# Exploring an antibody interface with GroES

Our target was the co-chaperonin GroES: MAKVNIKPLEDKILVQANEAETTTASGLVIPDTAKEKPQEGTVVAVGPGRWDEDGEKRIPLDVAEGDTVIYSKYGGTEIKYNGEEYLILSARDVLAVVSK

We started from this antibody Fv, its heavy (H:) and light (L:) chains each numbered sequentially: VH: DVKLQESGGGLVQPGGSLKLSCAASGFTFSKYFMSWVRQTPEKRLEWVAYILDKGNVTYYPDTVKGRFTISRDNAKNTLYLQMNSLKEDTAMYYCARINTLLIGGKAMDVWGAGTTVTVSS VL: DIQMTQSPSSLSASLGGKVTITCKASQDIVKRVAWYQHKPGKGPRLLIHYASTLHPGIPSRFSGSGSGRDYSFSISNLEPEDIATYYCLQAYRGFTFGGGTKLEIK

In silico complex, binder last:
């Protein structure tokens, strides 16, 4: 069980991608060439936020640890840490937070 | 009915070890984050660990880091807490379900009734 | 780590009255605050999340508000069943409970 020791800087977040489904609801297999890299993931760490214009306080992220987010496919940097794959994104590349 | 039931509490000597279990029923266990929270004799609530739905990422406060290990078995719908090097850890230990899809973030929405751990020589 | 300072530590109030409990976070937690009721012999009960959103099944006489570092929780029209200890919880990074408020009804 890997403990995450990565602390994102500024407005960055650390995300673990959720797996894409390989079949439709009808049981059809989605071809590998048609699959997109998952654009939904779990936020596992958040940065402290950018400094304000005067450099006096942090502007905190409106994305929190444990959130399920939808993000840009082309945003961020993929990394591997202790055998697990993660994505480092700017919070600006987050498109939505999933809720019920 | 959604239910969490803790077990494995008891009396243990300082420096000893104990493993707590929490049986879950009434919901799809593998889709929820899970947590352990304790209530001290002084009636403070202290979060001690949480674990993501897949079991691959865990979080701990500094007070228990390196001594406690949270784990889960999604096939058995069971959450665990391995507690080592016990010292000032006497408390009622609660298992809690974390709902991450609530509007505005996560909260512990379902709790067990707790199991008592007493560390005494 | 994020600290939560809860006030007061105890309260006494009359049936039908209103009480207010506050929590101050050591940093801006962007409304990631929940409020819990805890009675002896039971696990805590979630009342409010996201500072002001009432959990399903919780009576509307419970309410919450706040932003930034400063959050409030109120119970109006107090009933005997409200005798309990109440806790705030930050859920922005890890979890931190406030120190608790014991409510008694006289």
């Amino acid at each position: 069980m890997a403990k995450v020791n990565i602390k994102p800087l500024e407005d960055k977040i650390l995300v673990q991608a959720n797996e894409a489904e390989t079949t439709t609801a009808s049981g059809l297999v989605i071809p590998d060439t048609a699959k997109e890299k998952p654009q939904e993931g779990t936020v596992v760490a958040v940065g402290p936020g950018r400094w304000d214009e005067d450099g006096e306080k942090r502007i905190p992220l409106d994305v929190a640890e444990g959130d399920t987010v939808i993000y840009s496919k082309y945003g961020g940097t993929e990394i591997k840490y202790n055998g697990e794959e993660y994505l480092i994104l700017s919070a600006r590349d987050v498109l939505a937070v999933v809720s019920k | 009915d959604v239910k969490l039931q803790e077990s494995g509490g008891g009396l243990v000597q300082p420096g000893g070890s104990l493993k707590l279990s929490c049986a879950a029923s009434g919901f799809t266990f593998s889709k929820y984050f899970m947590s352990w929270v304790r209530q001290t004799p002084e009636k403070r609530l202290e979060w001690v660990a949480y674990i993501l739905d897949k079991g691959n990422v865990t979080y701990y406060p500094d007070t228990v880091k390196g001594r406690f290990t949270i784990s889960r078995d999604n096939a058995k719908n069971t959450l665990y807490l391995q507690m080592n090097s016990l010292k000032e850890d006497t408390a009622m230990y609660y298992c809690a379900r974390i709902n991450t899809l609530l509007i505005g973030g996560k909260a512990m929405d379902v709790w067990g009734a707790g199991t008592t751990v007493t560390v005494s020589s | 780590d994020i600290q939560m300072t809860q006030s007061p530590s105890s309260l006494s109030a009359s049936l039908g009255g209103k009480v207010t409990i506050t929590c101050k976070a050591s940093q801006d937690i962007v409304k990631r605050v929940a409020w819990y009721q805890h009675k002896p012999g039971k696990g805590p009960r979630l009342l409010i999340h996201y500072a002001s959103t009432l959990h399903p099944g919780i009576p509307s006489r419970f309410s919450g508000s706040g932003s930034g570092r400063d959050y409030s929780f109120s119970i109006s029209n107090l009933e005997p069943e409200d005798i309990a200890t109440y806790y705030c919880l930050q859920a922005y990074r890890g979890f931190t409970f406030g120190g608790g408020t014991k409510l008694e009804i006289k």

Every structure here came from a model, and every effect on binding was predicted from those structures rather than measured.

## 1. H:Gly105Arg + L:Val30Phe

We began with H:Gly105, which grazed the target's Asp67, and L:Val30, which rested on its Pro60 and Asp62. Together the mutations were predicted to be deleterious, so we kept the starting design. The arginine found no steady partner. The phenylalanine added contact with target Leu61, but L:Asp28 lost Pro60 and L:Arg32 lost its hydrogen bond to the Asp62 backbone. The ring may have crowded its neighbours.

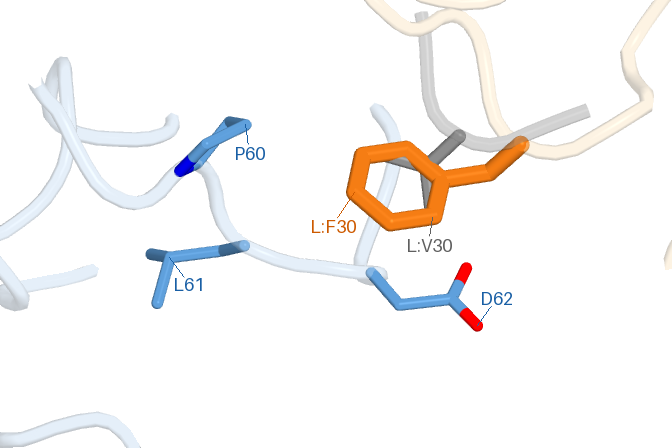
L:Val30Phe, with the old side chain gray, the new one orange, and target Pro60, Leu61 and Asp62 blue. These views use one predicted model apiece and draw its polar contacts as dashes; a bond that most other predictions lack is treated as absent in the text.

## 2. L:Asp28Leu

L:Asp28 lay against target Pro60. Leucine here was predicted to be strongly deleterious, and the antibody could not be placed reliably. Perhaps this site is exposed enough to prefer a polar residue, even beside a proline.

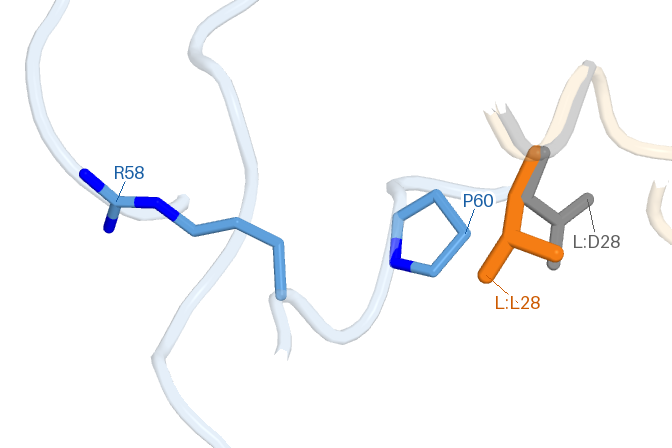
L:Asp28Leu overlaid on the earlier pose, near target Arg58 and Pro60.

## 3. H:Leu101Phe + L:Gly94Ile

H:Leu101 touched target Val98 and Lys100, sharing a backbone hydrogen bond with the latter, while the L:Gly94 backbone bonded to Glu65. The prediction was strongly deleterious. No dependable pose emerged; either larger side chain might have disturbed those backbone bonds.

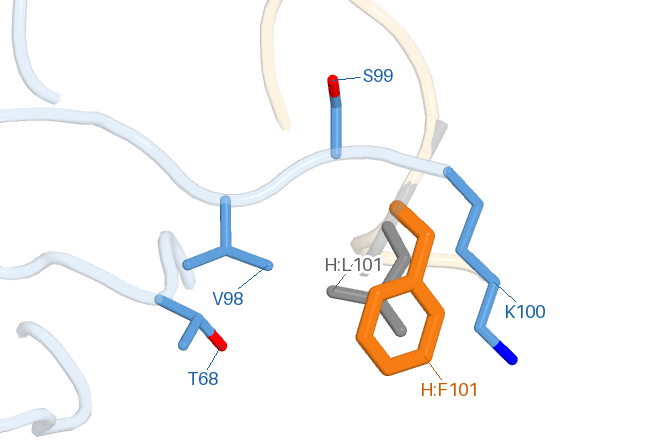
H:Leu101Phe with target Thr68, Val98, Ser99 and Lys100.

## 4. H:Lys31Glu

H:Lys31, in the first heavy-chain loop, had no lasting contact with GroES. Reversing its charge was predicted to be highly deleterious and left the pose uncertain. Contacts don't explain this, though repulsion from an acidic target surface is conceivable.

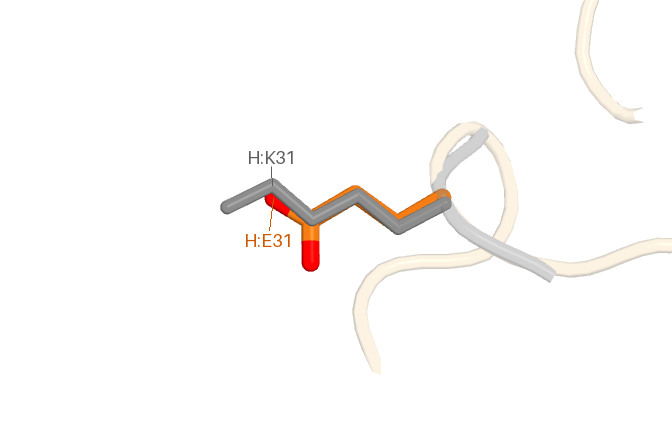
H:Lys31Glu overlaid on the earlier pose, with no target residue close enough to draw.

## 5. H:Phe33Pro + H:Leu102Asn

H:Phe33 covered target Thr42 and Gly66, and H:Leu102 brushed Ser99. This pair came out as strongly deleterious in the prediction, with no trustworthy pose. Losing the ring is a plausible cause, but the mutations weren't separated.

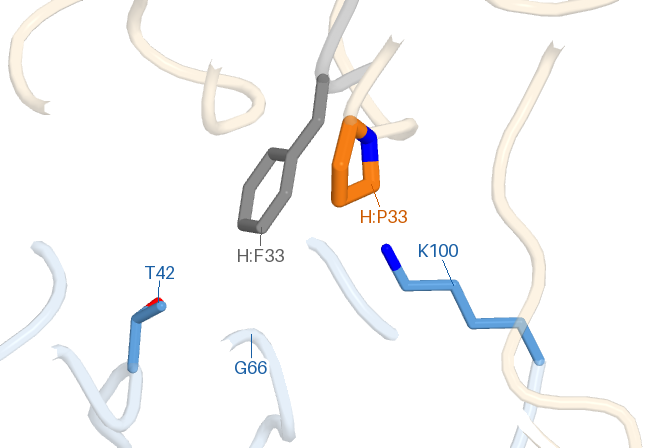
H:Phe33Pro with target Thr42, Gly66 and Lys100.

## 6. H:Tyr50Trp

H:Tyr50 leaned on target Glu65 and hydrogen-bonded to it. Tryptophan was predicted to be severely deleterious. The model couldn't settle on a pose, possibly because the bulkier ring cannot put a hydrogen-bond donor where tyrosine holds its hydroxyl.

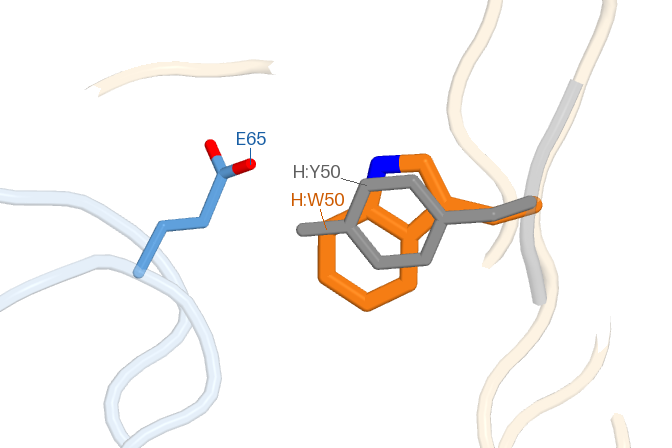
H:Tyr50Trp overlaid on the earlier pose, beside target Glu65.

## 7. H:Ile103Pro + L:Arg93Val

In the third loop of each chain, H:Ile103 skimmed target Ser99 and Lys100, and L:Arg93 skimmed Glu65. The mutations were predicted to be strongly beneficial, and both entered the best design so far. Contacts hardly explain the gain: proline kept the same light touches, and valine just reached Val46 and Glu65. Proline may have stiffened its loop, or valine may have fitted more neatly.

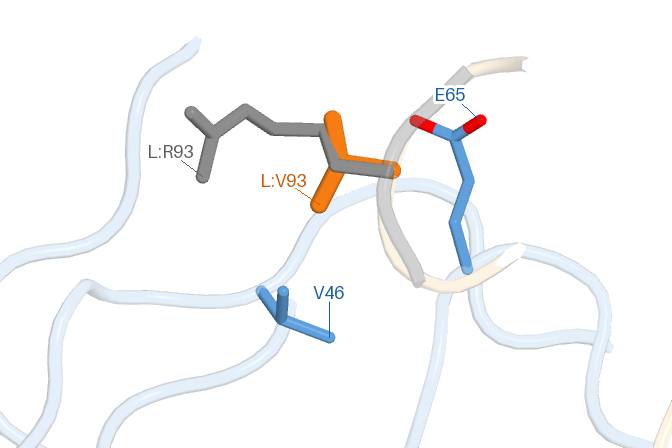
L:Arg93Val with target Val46 and Glu65.

## 8. H:Gly55Leu + L:Tyr92Phe

H:Gly55 scarcely reached target Met1. L:Tyr92 sat against Val46 and Ala64 and hydrogen-bonded to the backbones of Leu61 and Glu65. The predicted effect was strongly deleterious, with no reliable pose. Phenylalanine lacks the hydroxyl that presumably held Leu61, although replacing glycine could also have strained the heavy-chain loop.

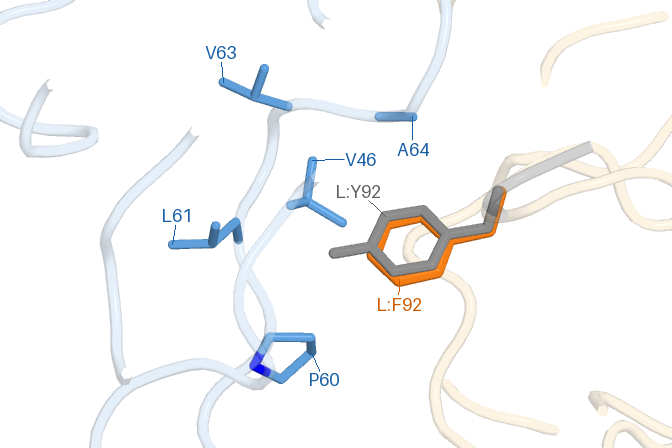
L:Tyr92Phe among target residues including Val46, Leu61 and Ala64.

## 9. H:Gly105Ser

We returned to H:Gly105, on the fringe of target Asp67. Serine was predicted to be neutral and wasn't kept. It made no steady contact itself, but H:Thr100 gained Ser99, and H:Pro103 gained Val97 and Val98. Meanwhile H:Leu101 lost Val98 and its backbone bond to Lys100, and H:Asn56 lost its bond to Glu84. The gains and losses apparently cancelled.

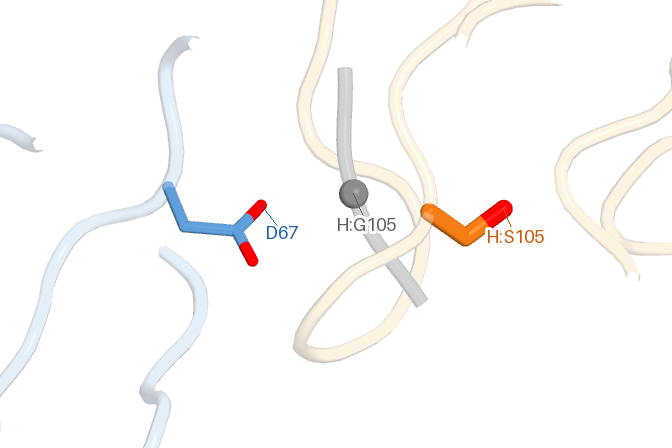
H:Gly105Ser with target Asp67.

## 10. L:Gly94Lys

L:Gly94 held target Glu65 through a backbone hydrogen bond. Lysine was predicted to be beneficial, so we carried it forward. The bond remained and no new contact appeared. A positive charge near this acidic stretch might have helped at a distance.

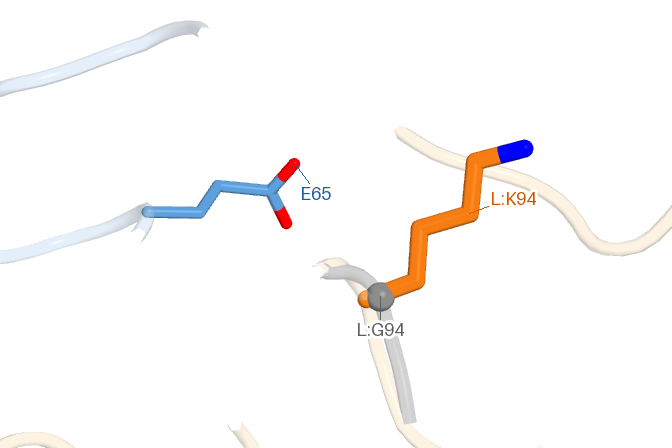
L:Gly94Lys with target Glu65.

## 11. H:Lys54His + H:Gly55Val

In the second heavy-chain loop, H:Lys54 lay against target Glu19 and H:Gly55 grazed Met1. Changing both was predicted to be highly deleterious. Neither newcomer held a contact, and H:Asn56 lost its hydrogen bond to Gln16. The loop may have needed glycine's flexibility, lysine's charge, or both.

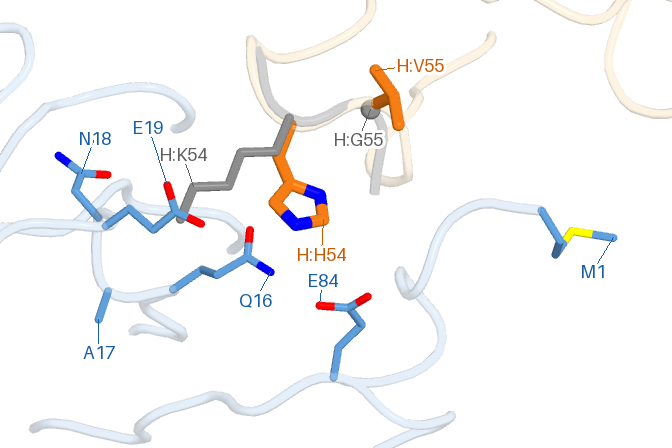
H:Lys54His + H:Gly55Val near target residues including Met1, Gln16, Glu19 and Glu84.

## 12. H:Phe33Pro + L:Tyr92His

Here H:Phe33 touched target Gly66, while L:Tyr92 touched Ala64 and bonded to the Leu61 and Glu65 backbones. The prediction was strongly deleterious, and the placement was unreliable. Proline removes an aromatic face and histidine has less reach than tyrosine; either could have mattered.

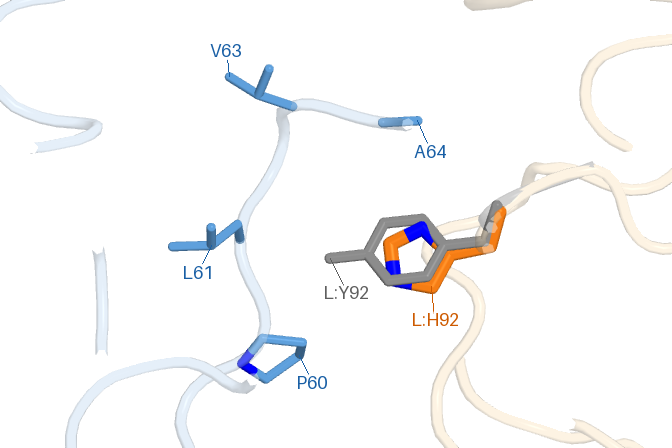
L:Tyr92His overlaid on the earlier pose, with target Pro60, Leu61, Val63 and Ala64.

## 13. H:Lys54Leu + L:Asp28Ala + L:Arg32Trp

H:Lys54 met target Glu19, and L:Asp28 met Pro60. L:Arg32 formed salt bridges with Asp62 and Asp67, bonded to the Asp62 backbone and touched Ala64. This step was predicted to be severely deleterious. The antibody adopted a different pose, with leucine on Pro48, alanine lacking a steady partner, and tryptophan against Val44 and Tyr86, hydrogen-bonding to the latter. Removing two positive charges from an acidic interface probably contributed.

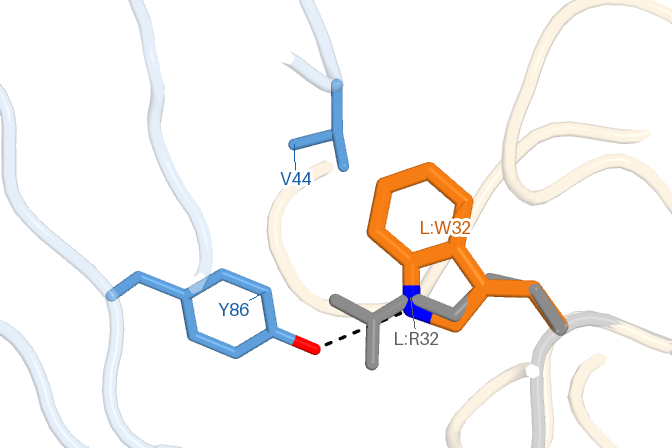
L:Arg32Trp with target Val44 and Tyr86, the old binder overlaid on the new pose.

## 14. H:Asn56Tyr + L:Asp28Glu

H:Asn56 hydrogen-bonded to target Gln16 and Glu84, and L:Asp28 rested on Pro60. A strongly deleterious effect was predicted. Glutamate kept Pro60 and H:Leu101 gained Ser99, but tyrosine only brushed Met1 and Ala2. That suggests the lost asparagine bonds were the cost, without proving it.

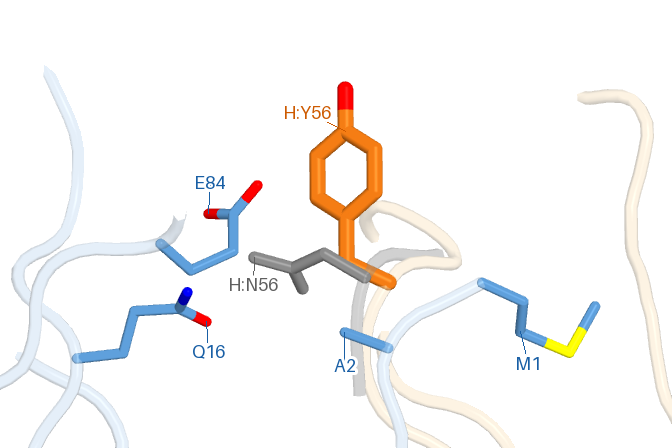
H:Asn56Tyr with target Met1, Ala2, Gln16 and Glu84.

## 15. H:Tyr50Lys + H:Leu52Met + H:Asn56Val

H:Tyr50 bonded to target Glu65, H:Leu52 lightly touched Thr42 and Val44, and H:Asn56 bonded to Gln16 and Glu84. The trio was predicted to be highly deleterious and gave no convincing pose. Valine cannot reproduce asparagine's side-chain bonds, and flexible lysine may have been a poor substitute for tyrosine despite its charge.

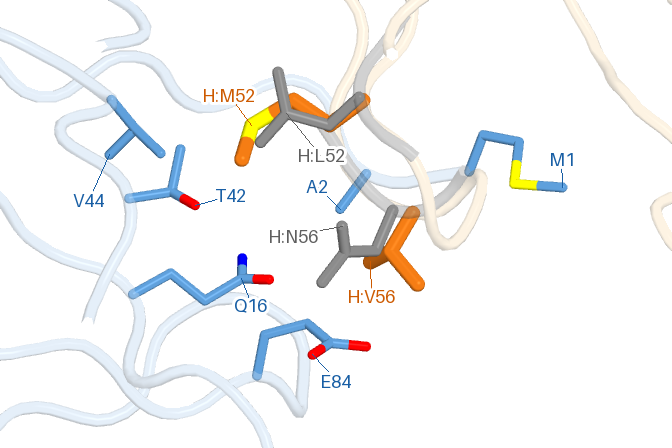
H:Leu52Met + H:Asn56Val overlaid on the earlier pose, near target residues including Gln16, Thr42, Val44 and Glu84.

## 16. H:Tyr50Leu + L:Tyr92Leu

Both tyrosines hydrogen-bonded with target Glu65, and L:Tyr92 also engaged Leu61 and Ala64. Two leucines were predicted to be strongly deleterious, leaving the pose unresolved. Hydrophobic bulk alone seemingly couldn't replace the rings and hydroxyls.

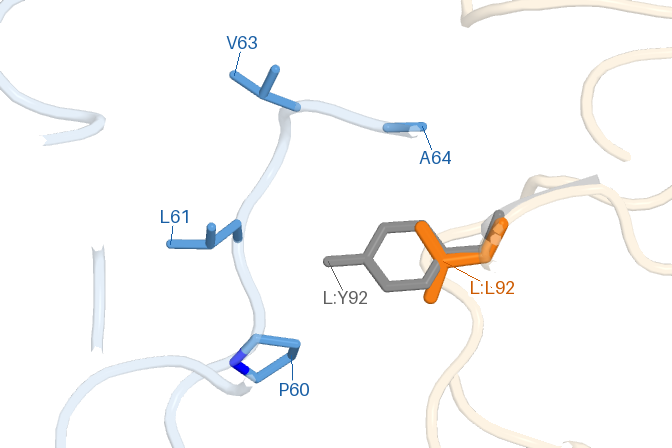
L:Tyr92Leu overlaid on the earlier pose, with target Pro60, Leu61, Val63 and Ala64.

## 17. H:Asp53Pro + H:Val57Leu + H:Asn99Asp

H:Asp53 and H:Asn99 had no steady partners on GroES, while H:Val57 touched its Val4. The combination was predicted to be beneficial, and all three joined the best design so far. Leucine reached Ala2, Val4, Gln16 and Val44, and aspartate formed a salt bridge with Lys100. Proline made no lasting contact, and L:Arg32 lost its bridge to Asp62. Fuller packing and the new charge pair are likely contributors, though no mutation was tested alone.

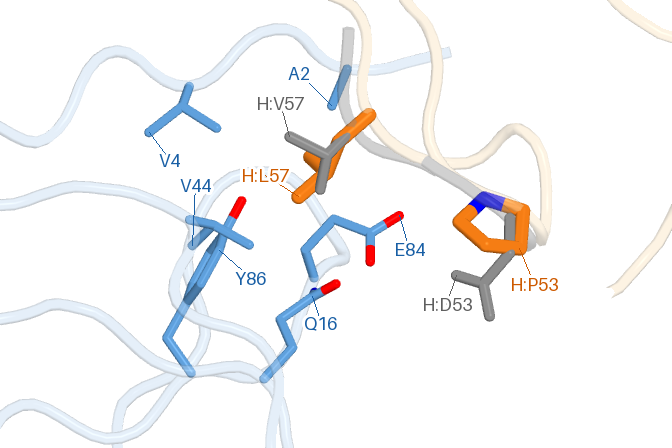
H:Asp53Pro + H:Val57Leu near target residues including Ala2, Val4, Gln16 and Val44.

## 18. H:Leu101Tyr

H:Leu101 nestled against target Val98 and Lys100, with its backbone bond to Lys100. Tyrosine was predicted to be deleterious and was dropped. Yet it kept those contacts and added packing and a hydrogen bond with Thr68, while L:Arg32 regained its Asp62 bridge. The contacts don't account for this result; perhaps the ring fitted only with strain.

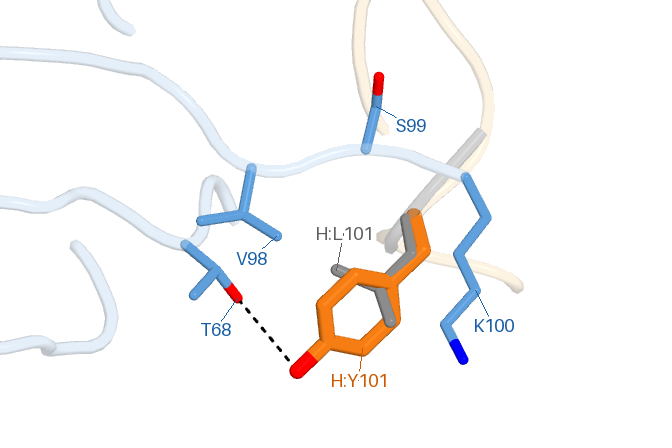
H:Leu101Tyr with target Thr68, Val98, Ser99 and Lys100.

## What GroES asked of a binder

The overall best design combined steps 7, 10 and 17: H:Asp53Pro + H:Val57Leu + H:Asn99Asp + H:Ile103Pro + L:Arg93Val + L:Gly94Lys. Relative to the start, this set was predicted to be strongly beneficial, and its interface was modelled with confidence.

Its sequence was: VH: DVKLQESGGGLVQPGGSLKLSCAASGFTFSKYFMSWVRQTPEKRLEWVAYILPKGNLTYYPDTVKGRFTISRDNAKNTLYLQMNSLKEDTAMYYCARIDTLLPGGKAMDVWGAGTTVTVSS VL: DIQMTQSPSSLSASLGGKVTITCKASQDIVKRVAWYQHKPGKGPRLLIHYASTLHPGIPSRFSGSGSGRDYSFSISNLEPEDIATYYCLQAYVKFTFGGGTKLEIK

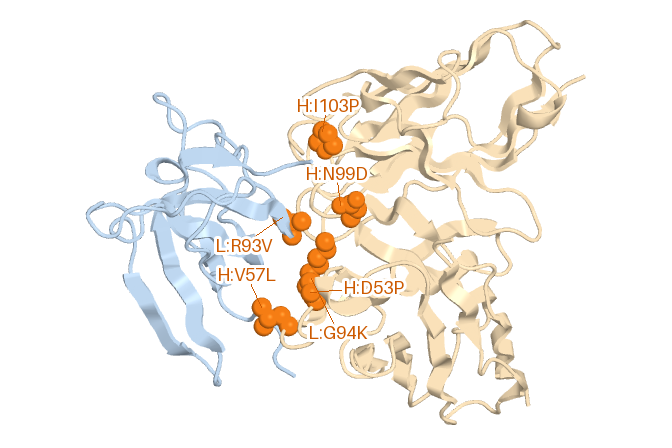
The final complex, with GroES pale blue, the antibody pale orange, and side chains that differ from the start as orange spheres.

So what did the predictions favor? First, a polar grip on the target's Pro60 to Asp67 stretch. H:Tyr50 and the backbones of L:Tyr92 and L:Lys94 converged on Glu65, positive L:Arg32 paired with Asp67, and small L:Asp28 and L:Val30 lay against Pro60.

Second, they favored aliphatic packing beside polar partners. H:Leu57 met target Val4 and Val44, next to the H:Asn56 amide bonding Gln16 and Glu84. H:Leu101 met the target's C-terminal end, where acidic H:Asp99 paired with Lys100. Aromatic H:Phe33 covered Thr42 and Gly66.

Finally, they disfavored tryptophan for H:Tyr50, tyrosine for H:Leu101, leucine for L:Asp28 and glutamate for H:Lys31. Replacing H:Phe33, H:Lys54, H:Gly55, H:Asn56, L:Arg32 or L:Tyr92 also fared badly, though these were only tried in combinations. The predicted gains came from keeping the hydrogen-bonding side chains and adjusting the lightly engaged positions around them.